# Tuning a minibinder against a thioesterase domain

The surface this binder covers is a stretch of beta sheet on a thioesterase domain-containing protein. Isoleucine and methionine side chains give the strands an oily face, and arginines sit around its edge.

The target's sequence: MQTGLEFLTSLMNGEVSSSPMAQTLPMQLIEVSKGKVIYKVTPNQTHLNVQGGVHGGFCATALDTSTGGAAHSILEANAGYGTIDLNVKMIRPMQVDTTYYASGELINAGRNIITTEGKILDEQGKIYAFASATFMIIRR

The starting design, a 68-residue minibinder: DVDINDVELAPEADEIVYRMLQMGASAEDIFAMMSYLAANGGSKDEALDGYEYWLENGTFDRAAFEAR

Predicted starting complex, target first:
């Protein structure tokens, strides 16, 4: 069995397939280390809301994945996780055909609870959204 | 009180708490349940007790649960 870091590294290197959700968005894991992940995302026309702006669900999906990925990256081989909550604050509207980076970073890990945060930045480092998330660790 | 981050729960207790989460338990109820389990040994039987209480009451009020 692989640790979370080993699994995510295999995913980043193309050795295993990304999840159906990651293929659907799409989103690409471009960096992973213990307690940190970065995904690359680019909204397209399929992500627009009824007013013509990028749907809030796009950034929420990206941040769910990045905050969860940061938690996943520190897990032992015999451990999984479940999301207890995810809180997303949208700061600036995203634009179609613009590349953004959804990062996740570990804040704290205890024996049962992992807390992470995430941000969406553009290529210039300007912030578009931020999140906090908590996870329970599940050991088998 | 015991810090939930200092005590590891039994795998079977983890599964029961995760079931509560999947069934829509609030973060507040999950943290209260985990705190109860951490303080009381974290066994399967204790988790089933708390889970049954949550099903009956729609919330996990730890003080009320422990007083009964």
């Amino acid at each position: 069995m692989q640790t979370g870091l080993e699994f995510l590294t295999s995913l980043m290197n193309g050795e295993v397939s990304s999840s159906p959700m990651a293929q659907t968005l799409p989103m690409q894991l471009i960096e992973v280390s213990k307690g940190k992940v970065i995904y690359k995302v680019t909204p397209n026309q399929t992500h627009l809301n009824v007013q013509g702006g990028v749907h809030g669900g796009f950034c929420a999906t990206a941040l769910d994945t990045s905050t969860g990925g940061a938690a996943h990256s520190i897990l032992e081989a015999n451990a999984g996780y479940g999301t207890i909550d995810l809180n997303v604050k949208m700061i600036r509207p995203m634009q179609v055909d613009t590349t953004y980076y959804a990062s996740g970073e570990l804040i704290n890990a205890g024996r049962n609870i992992i807390t992470t945060e995430g941000k969406i930045l553009d290529e210039q480092g300007k912030i578009y959204a931020f999140a906090s998330a908590t996870f329970m660790i599940i050991r088998r | 009180d015991v810090d939930i981050n200092d005590v590891e729960l039994a795998p079977e207790a983890d599964e029961i708490v995760y079931r509560m989460l999947q069934m829509g338990a609030s973060a507040e109820d999950i943290f209260a349940m985990m705190s109860y389990l951490a303080a009381n040994g974290g066994s399967k039987d204790e988790a089933l007790d708390g889970y049954e209480y949550w099903l009956e009451n729609g919330t996990f009020d730890r003080a009320a649960f422990e007083a009964r």

The binder's first two helices lie across target residues G82, I84, I113, M136 and I138, reaching R139 and R140. Its N-terminal loop runs beside the target loop of G110, R111 and N112. All structures and binding effects here are computed, not measured. Each candidate adds a mutation to the running best, initially the starting design.

1. Binder loop residue D6 only grazes target R111. What happens to binding in the D6L variant? It likely goes down. No reliable bound arrangement emerges, and the faint original contact does little to explain why.

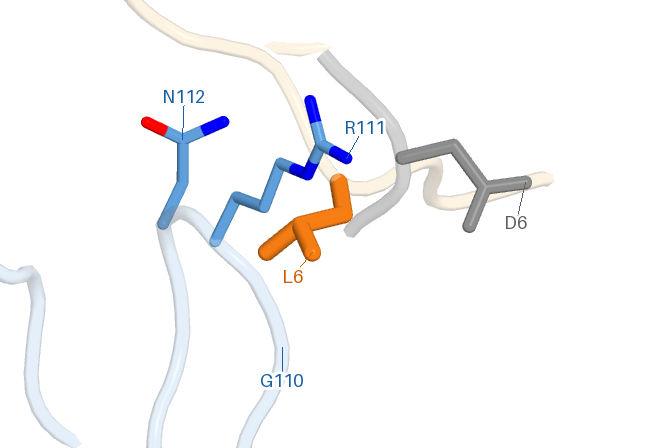
D6L overlaid on the earlier pose, with the old side chain gray, the new one orange, and target G110, R111 and N112 blue. Only one of the repeated predictions is pictured each time, with dashes for its possible hydrogen bonds; only those that persist from model to model count as bonds in the text.

2. Binder N5 rests against target G110 and I113 and hydrogen-bonds to the backbone of R111 and I113. After N5D, does the binder hold the target more or less tightly? More tightly, by prediction, and N5D joins the running best. D5 hydrogen-bonds to the target backbone at R111, N112 and I113, while binder D6 gains a backbone hydrogen bond to R111. A carboxylate probably suits this loop's backbone NH groups and nearby positive charge.

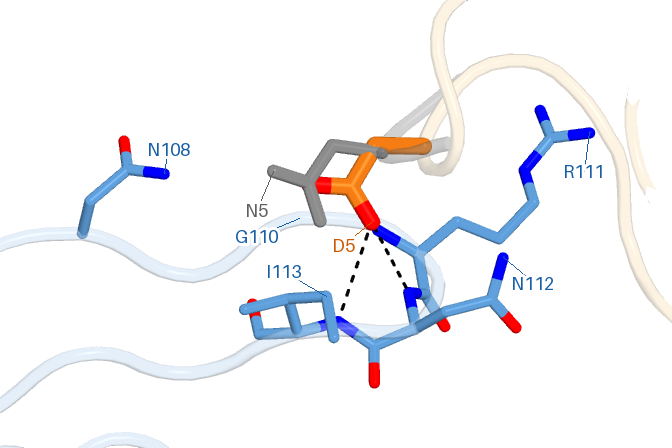
N5D beside target N108, G110, R111, N112 and I113.

3. Y18, in the binder's first helix, lies against target G82, M136 and I138. Does Y18E raise predicted binding? No, it lowers it sharply. The model finds no convincing fit, probably because a charged group cannot replace an aromatic ring on this oily patch.

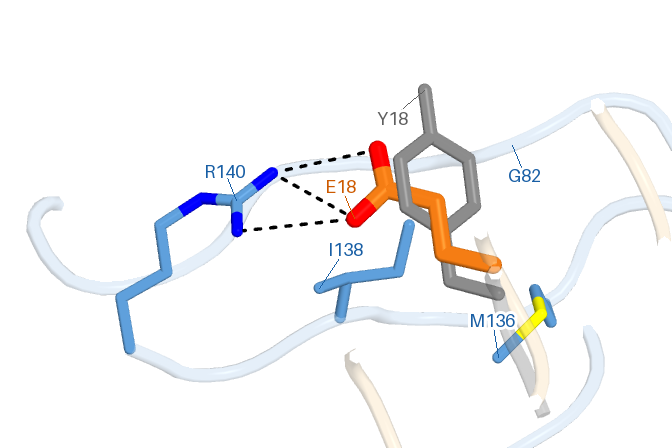
Y18E with target G82, M136, I138 and R140.

4. In the same helix, L21 touches target G82, T83, I84 and M136. What happens to binding with L21I? It likely stays put, and leucine is retained. I21 touches only M136, which also trades its contact with binder Y18 for one with binder D14. An equally large aliphatic side chain may be enough here.

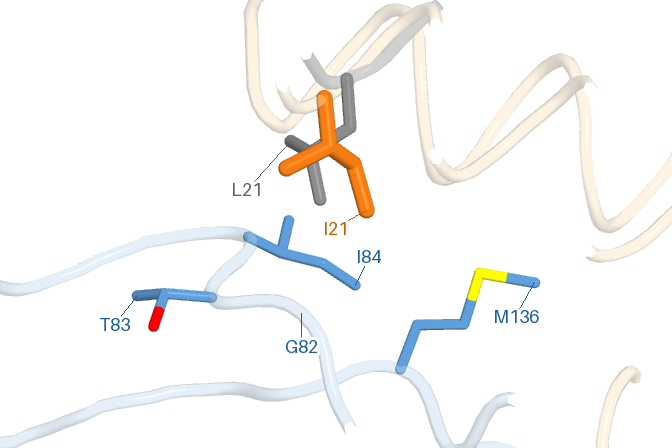
L21I with target G82, T83, I84 and M136.

5. Binder D6 now makes a backbone hydrogen bond to target R111. After D6F, is binding tighter or weaker? Much weaker, the prediction says. The binder has no dependable placement. Taken with D6L, this suggests that greasy side chains suit this loop position poorly.

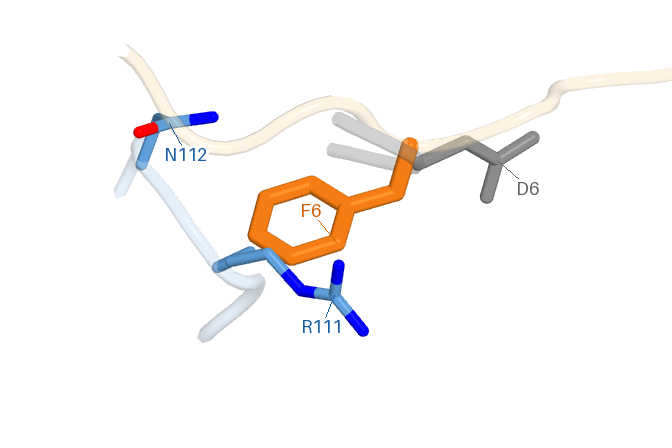
D6F overlaid on the earlier pose, near target R111 and N112.

6. Binder loop residue E8 leans on target R111. Does E8R raise modelled binding? It doesn't; it lowers it. R8 still touches R111 but brings like charges together, and binder D6 loses its backbone bond to that residue. Repulsion is the likely cost.

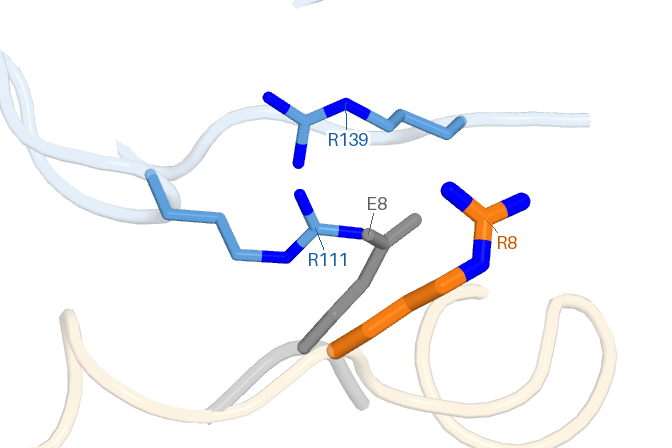
E8R with target R111 and R139.

7. P11, early in the binder's first helix, just brushes target R139. What does P11F do to binding? It likely falls steeply. No credible complex is predicted. So slight a contact cannot explain this, though proline may shape the junction between loop and helix.

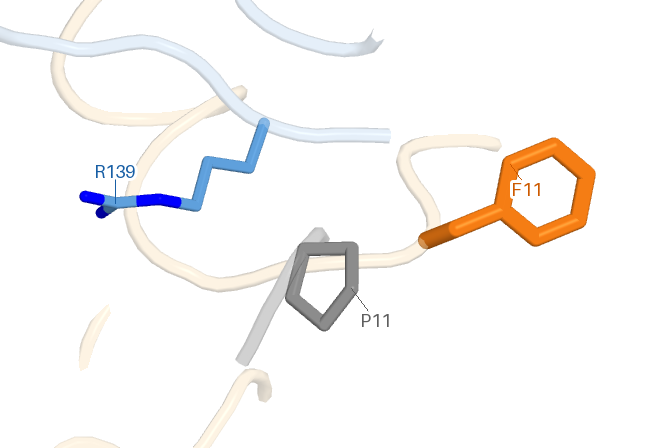
P11F overlaid on the earlier pose, near target R139.

8. Binder D5 hydrogen-bonds to the target backbone from R111 to I113. After D5R, is the grip firmer or looser? Far looser, by prediction. The binder's placement becomes uncertain, plausibly because arginine's side chain cannot accept those bonds and puts positive charge beside R111.

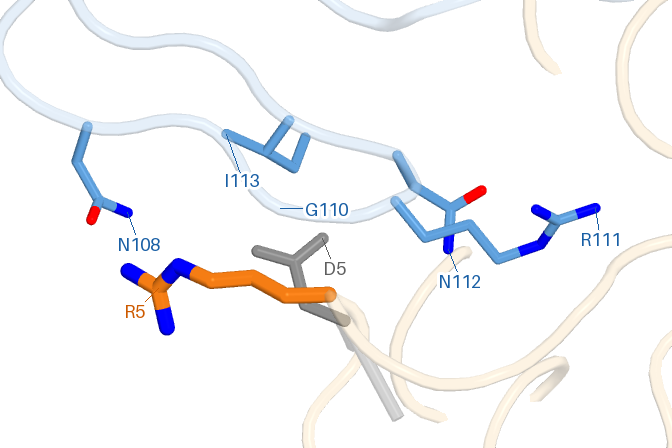
D5R beside target N108, G110, R111, N112 and I113.

9. Binder L21 spans target G82, T83, I84 and M136. Does L21V improve predicted binding? No, it weakens it. V21 reaches only I84, which loses its contact with binder F31. Valine is probably too small to fill the space.

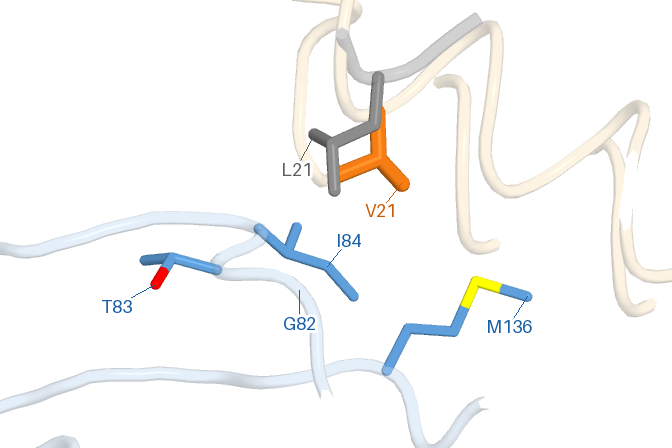
L21V with target G82, T83, I84 and M136.

10. F31, in the binder's second helix, presses on target I84, I113 and T134. What happens to binding with F31D? It likely drops a long way. No trustworthy pose remains. Aspartate presumably removes a broad nonpolar contact and puts a charge where burial is costly.

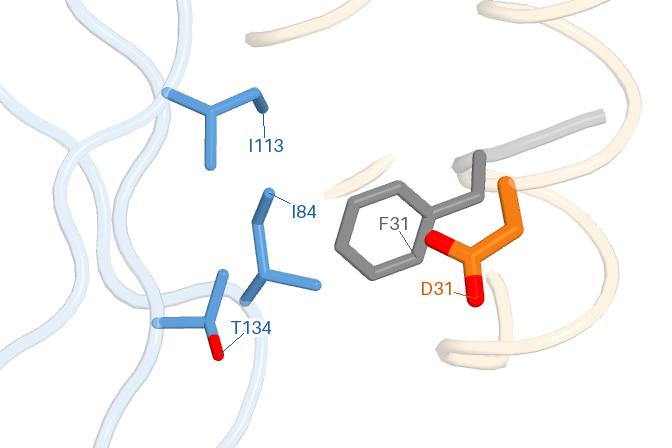
F31D overlaid on the earlier pose, with target I84, I113 and T134.

11. Binder loop residue L9 makes only glancing contact with target N112. After L9A, is binding stronger or weaker? Much weaker, in the model. The complex is no longer well defined, hinting that leucine's bulk supports the binder's own loop.

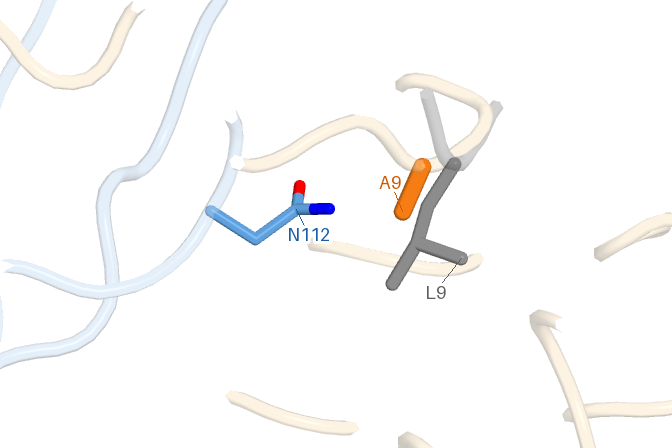
L9A overlaid on the earlier pose, near target N112.

12. I30, in the binder's second helix, sits against target I84. Does I30N raise computed binding? No, it cuts it severely. The model cannot place the binder reliably, perhaps because a polar amide is a poor partner for isoleucine.

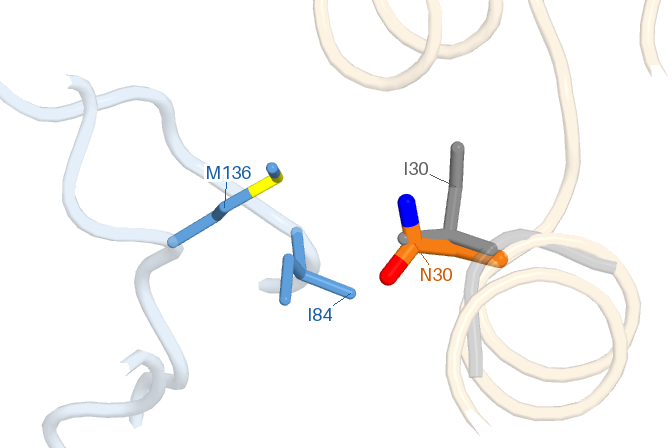
I30N with target I84 and M136.

13. Binder L9 scarcely reaches target N112. What becomes of binding with L9K? It likely plunges. No clear docking emerges. Since lysine is long and still fares as badly as alanine, the position seems to need nonpolar bulk rather than length alone.

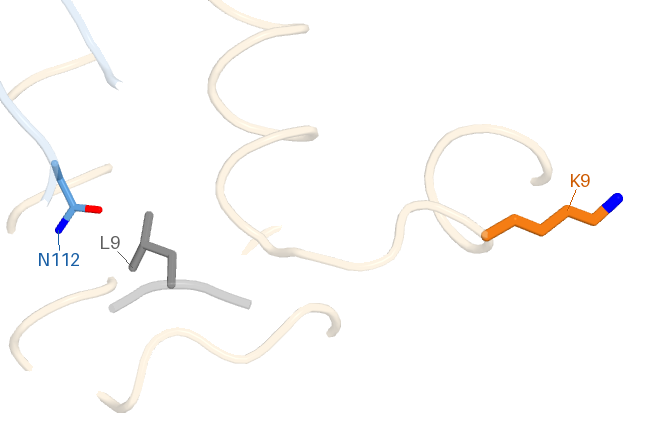
L9K overlaid on the earlier pose, near target N112.

14. Binder L21 covers target G82, T83, I84 and M136. After L21N, does the binder hold on more or less tightly? Less tightly, by prediction. N21 hydrogen-bonds to the backbone of T83 but gives up leucine's packing, apparently a poor exchange on an oily surface.

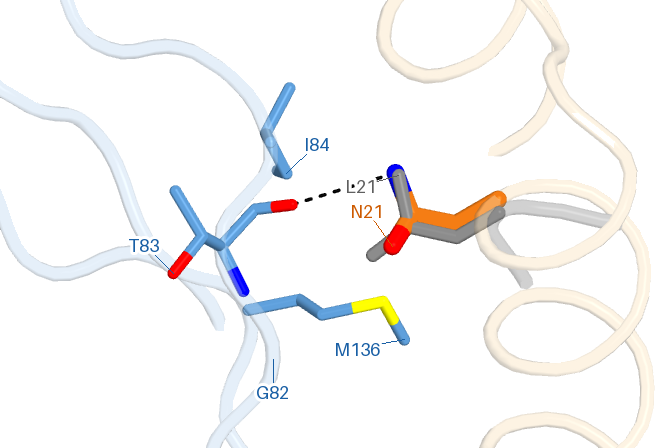
L21N with target G82, T83, I84 and M136.

15. Binder loop residue I4 bonds to target N112 through its backbone. Does I4T increase predicted binding? No, it reduces it greatly. The bound arrangement is left in doubt. Threonine has the same backbone, so that bond alone offers no explanation.

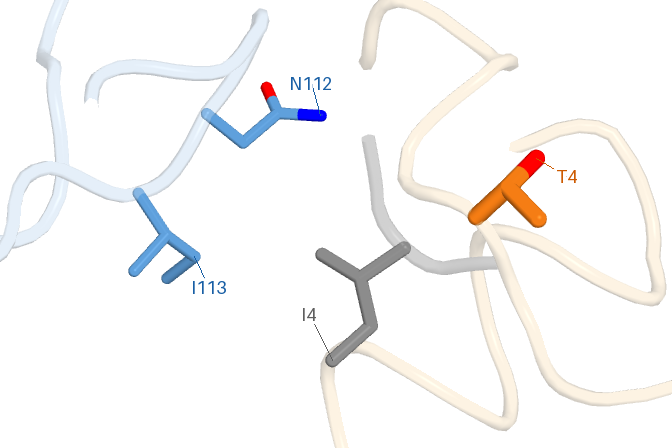
I4T overlaid on the earlier pose, near target N112 and I113.

16. Binder L21 nestles among target G82, T83, I84 and M136. What happens to binding with L21F? It likely goes down. F21 makes no consistent target contact, binder Y18 loses target M136, and binder M34 loses target N112. The ring is probably too bulky for a space that accepts leucine or isoleucine.

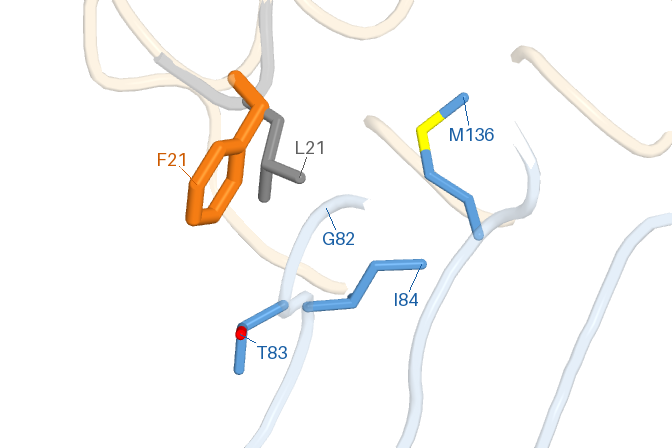
L21F with target G82, T83, I84 and M136.

17. Binder I4 contributes a backbone hydrogen bond to target N112. After I4F, is binding tighter or weaker? Weaker, in the model. F4 keeps that bond and touches target I113. Binder D5 gains contacts with target R111 and I113, while binder D6 loses its backbone bond. These changes, mostly gains, do not explain the decline.

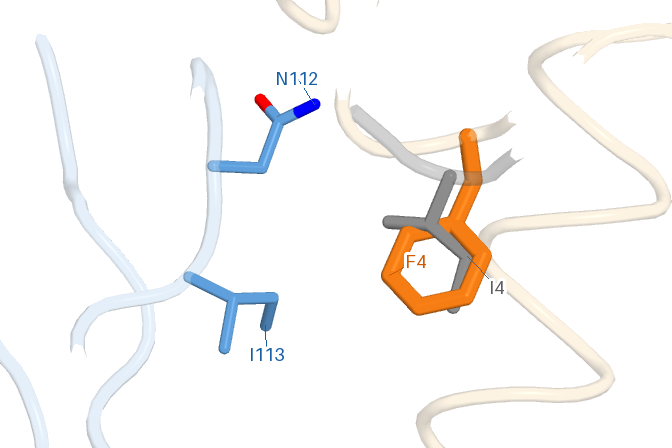
I4F with target N112 and I113.

18. Binder L9 lies at the fringe of target N112. Does L9F raise predicted binding? It does, and the running best becomes N5D/L9F. F9 settles against N112, although binder D6 loses its backbone bond to target R111. Added nonpolar bulk probably helps, consistent with the losses for alanine and lysine.

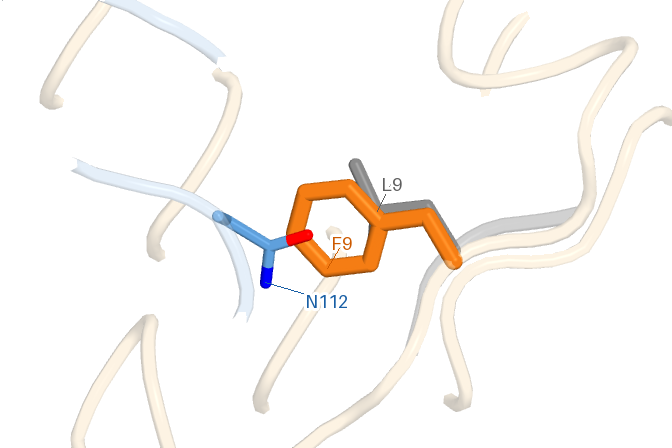
L9F beside target N112.

19. K44, in the binder's third helix, has no lasting contact with the target. What happens to binding with K44E? It likely goes up, and the mutation is kept. E44 makes no lasting contact either, so direct interactions cannot explain the gain. Extra negative charge may complement the site's arginines or stabilize the binder itself.

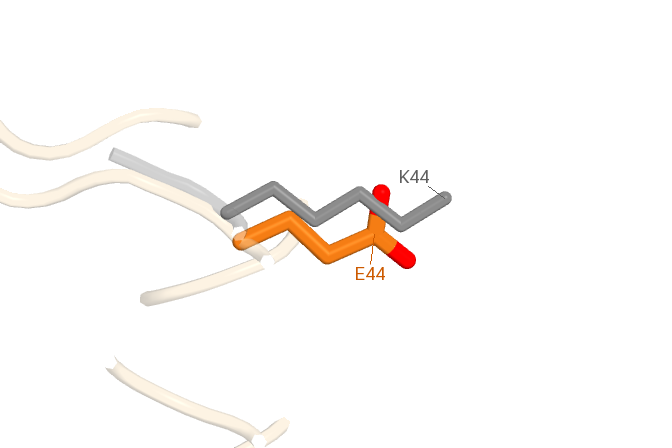
K44E, with no target residue close enough to draw.

The best design overall is N5D/L9F/K44E. Its interface is confidently modelled, and it is predicted to bind far better than the start.

Its sequence: DVDIDDVEFAPEADEIVYRMLQMGASAEDIFAMMSYLAANGGSEDEALDGYEYWLENGTFDRAAFEAR

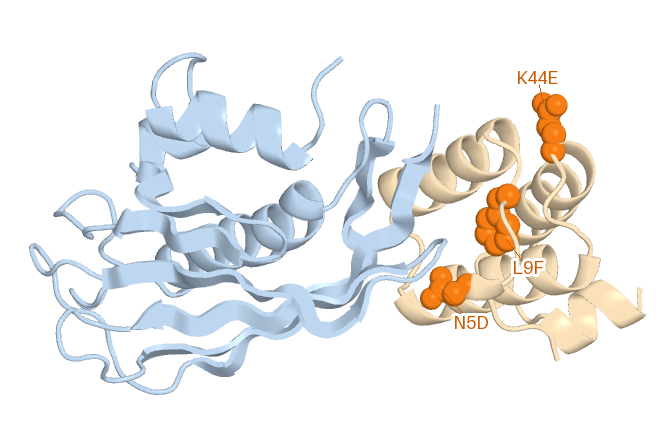
The final complex, with the target pale blue, the binder pale orange, and the N5D/L9F/K44E side chains as orange spheres.

## What this target wants

On the target's strands, the predictions favor a well-fitted nonpolar surface. Binder Y18 and F31 supply aromatic rings, I30 meets target I84, and position 21 does best with leucine or isoleucine. Binder V17 and M34 extend this surface, while D14 and E15 engage target R139 and R140, though none of these four was varied.

At the target's loop, the predictions favor aspartate at binder position 5 to bond with the backbone, and glutamate at 8, which forms a salt bridge with target R111 in the final model. They also favor phenylalanine at binder position 9, against target N112, and glutamate over lysine at 44, away from the interface.

They disfavor polar or charged replacements on the oily patch, smaller or bulkier side chains at binder position 21, and new positive charge near target R111. They also favor keeping binder I4, D6 and P11, where every replacement tried lowers modelled binding despite the modest contacts these residues make.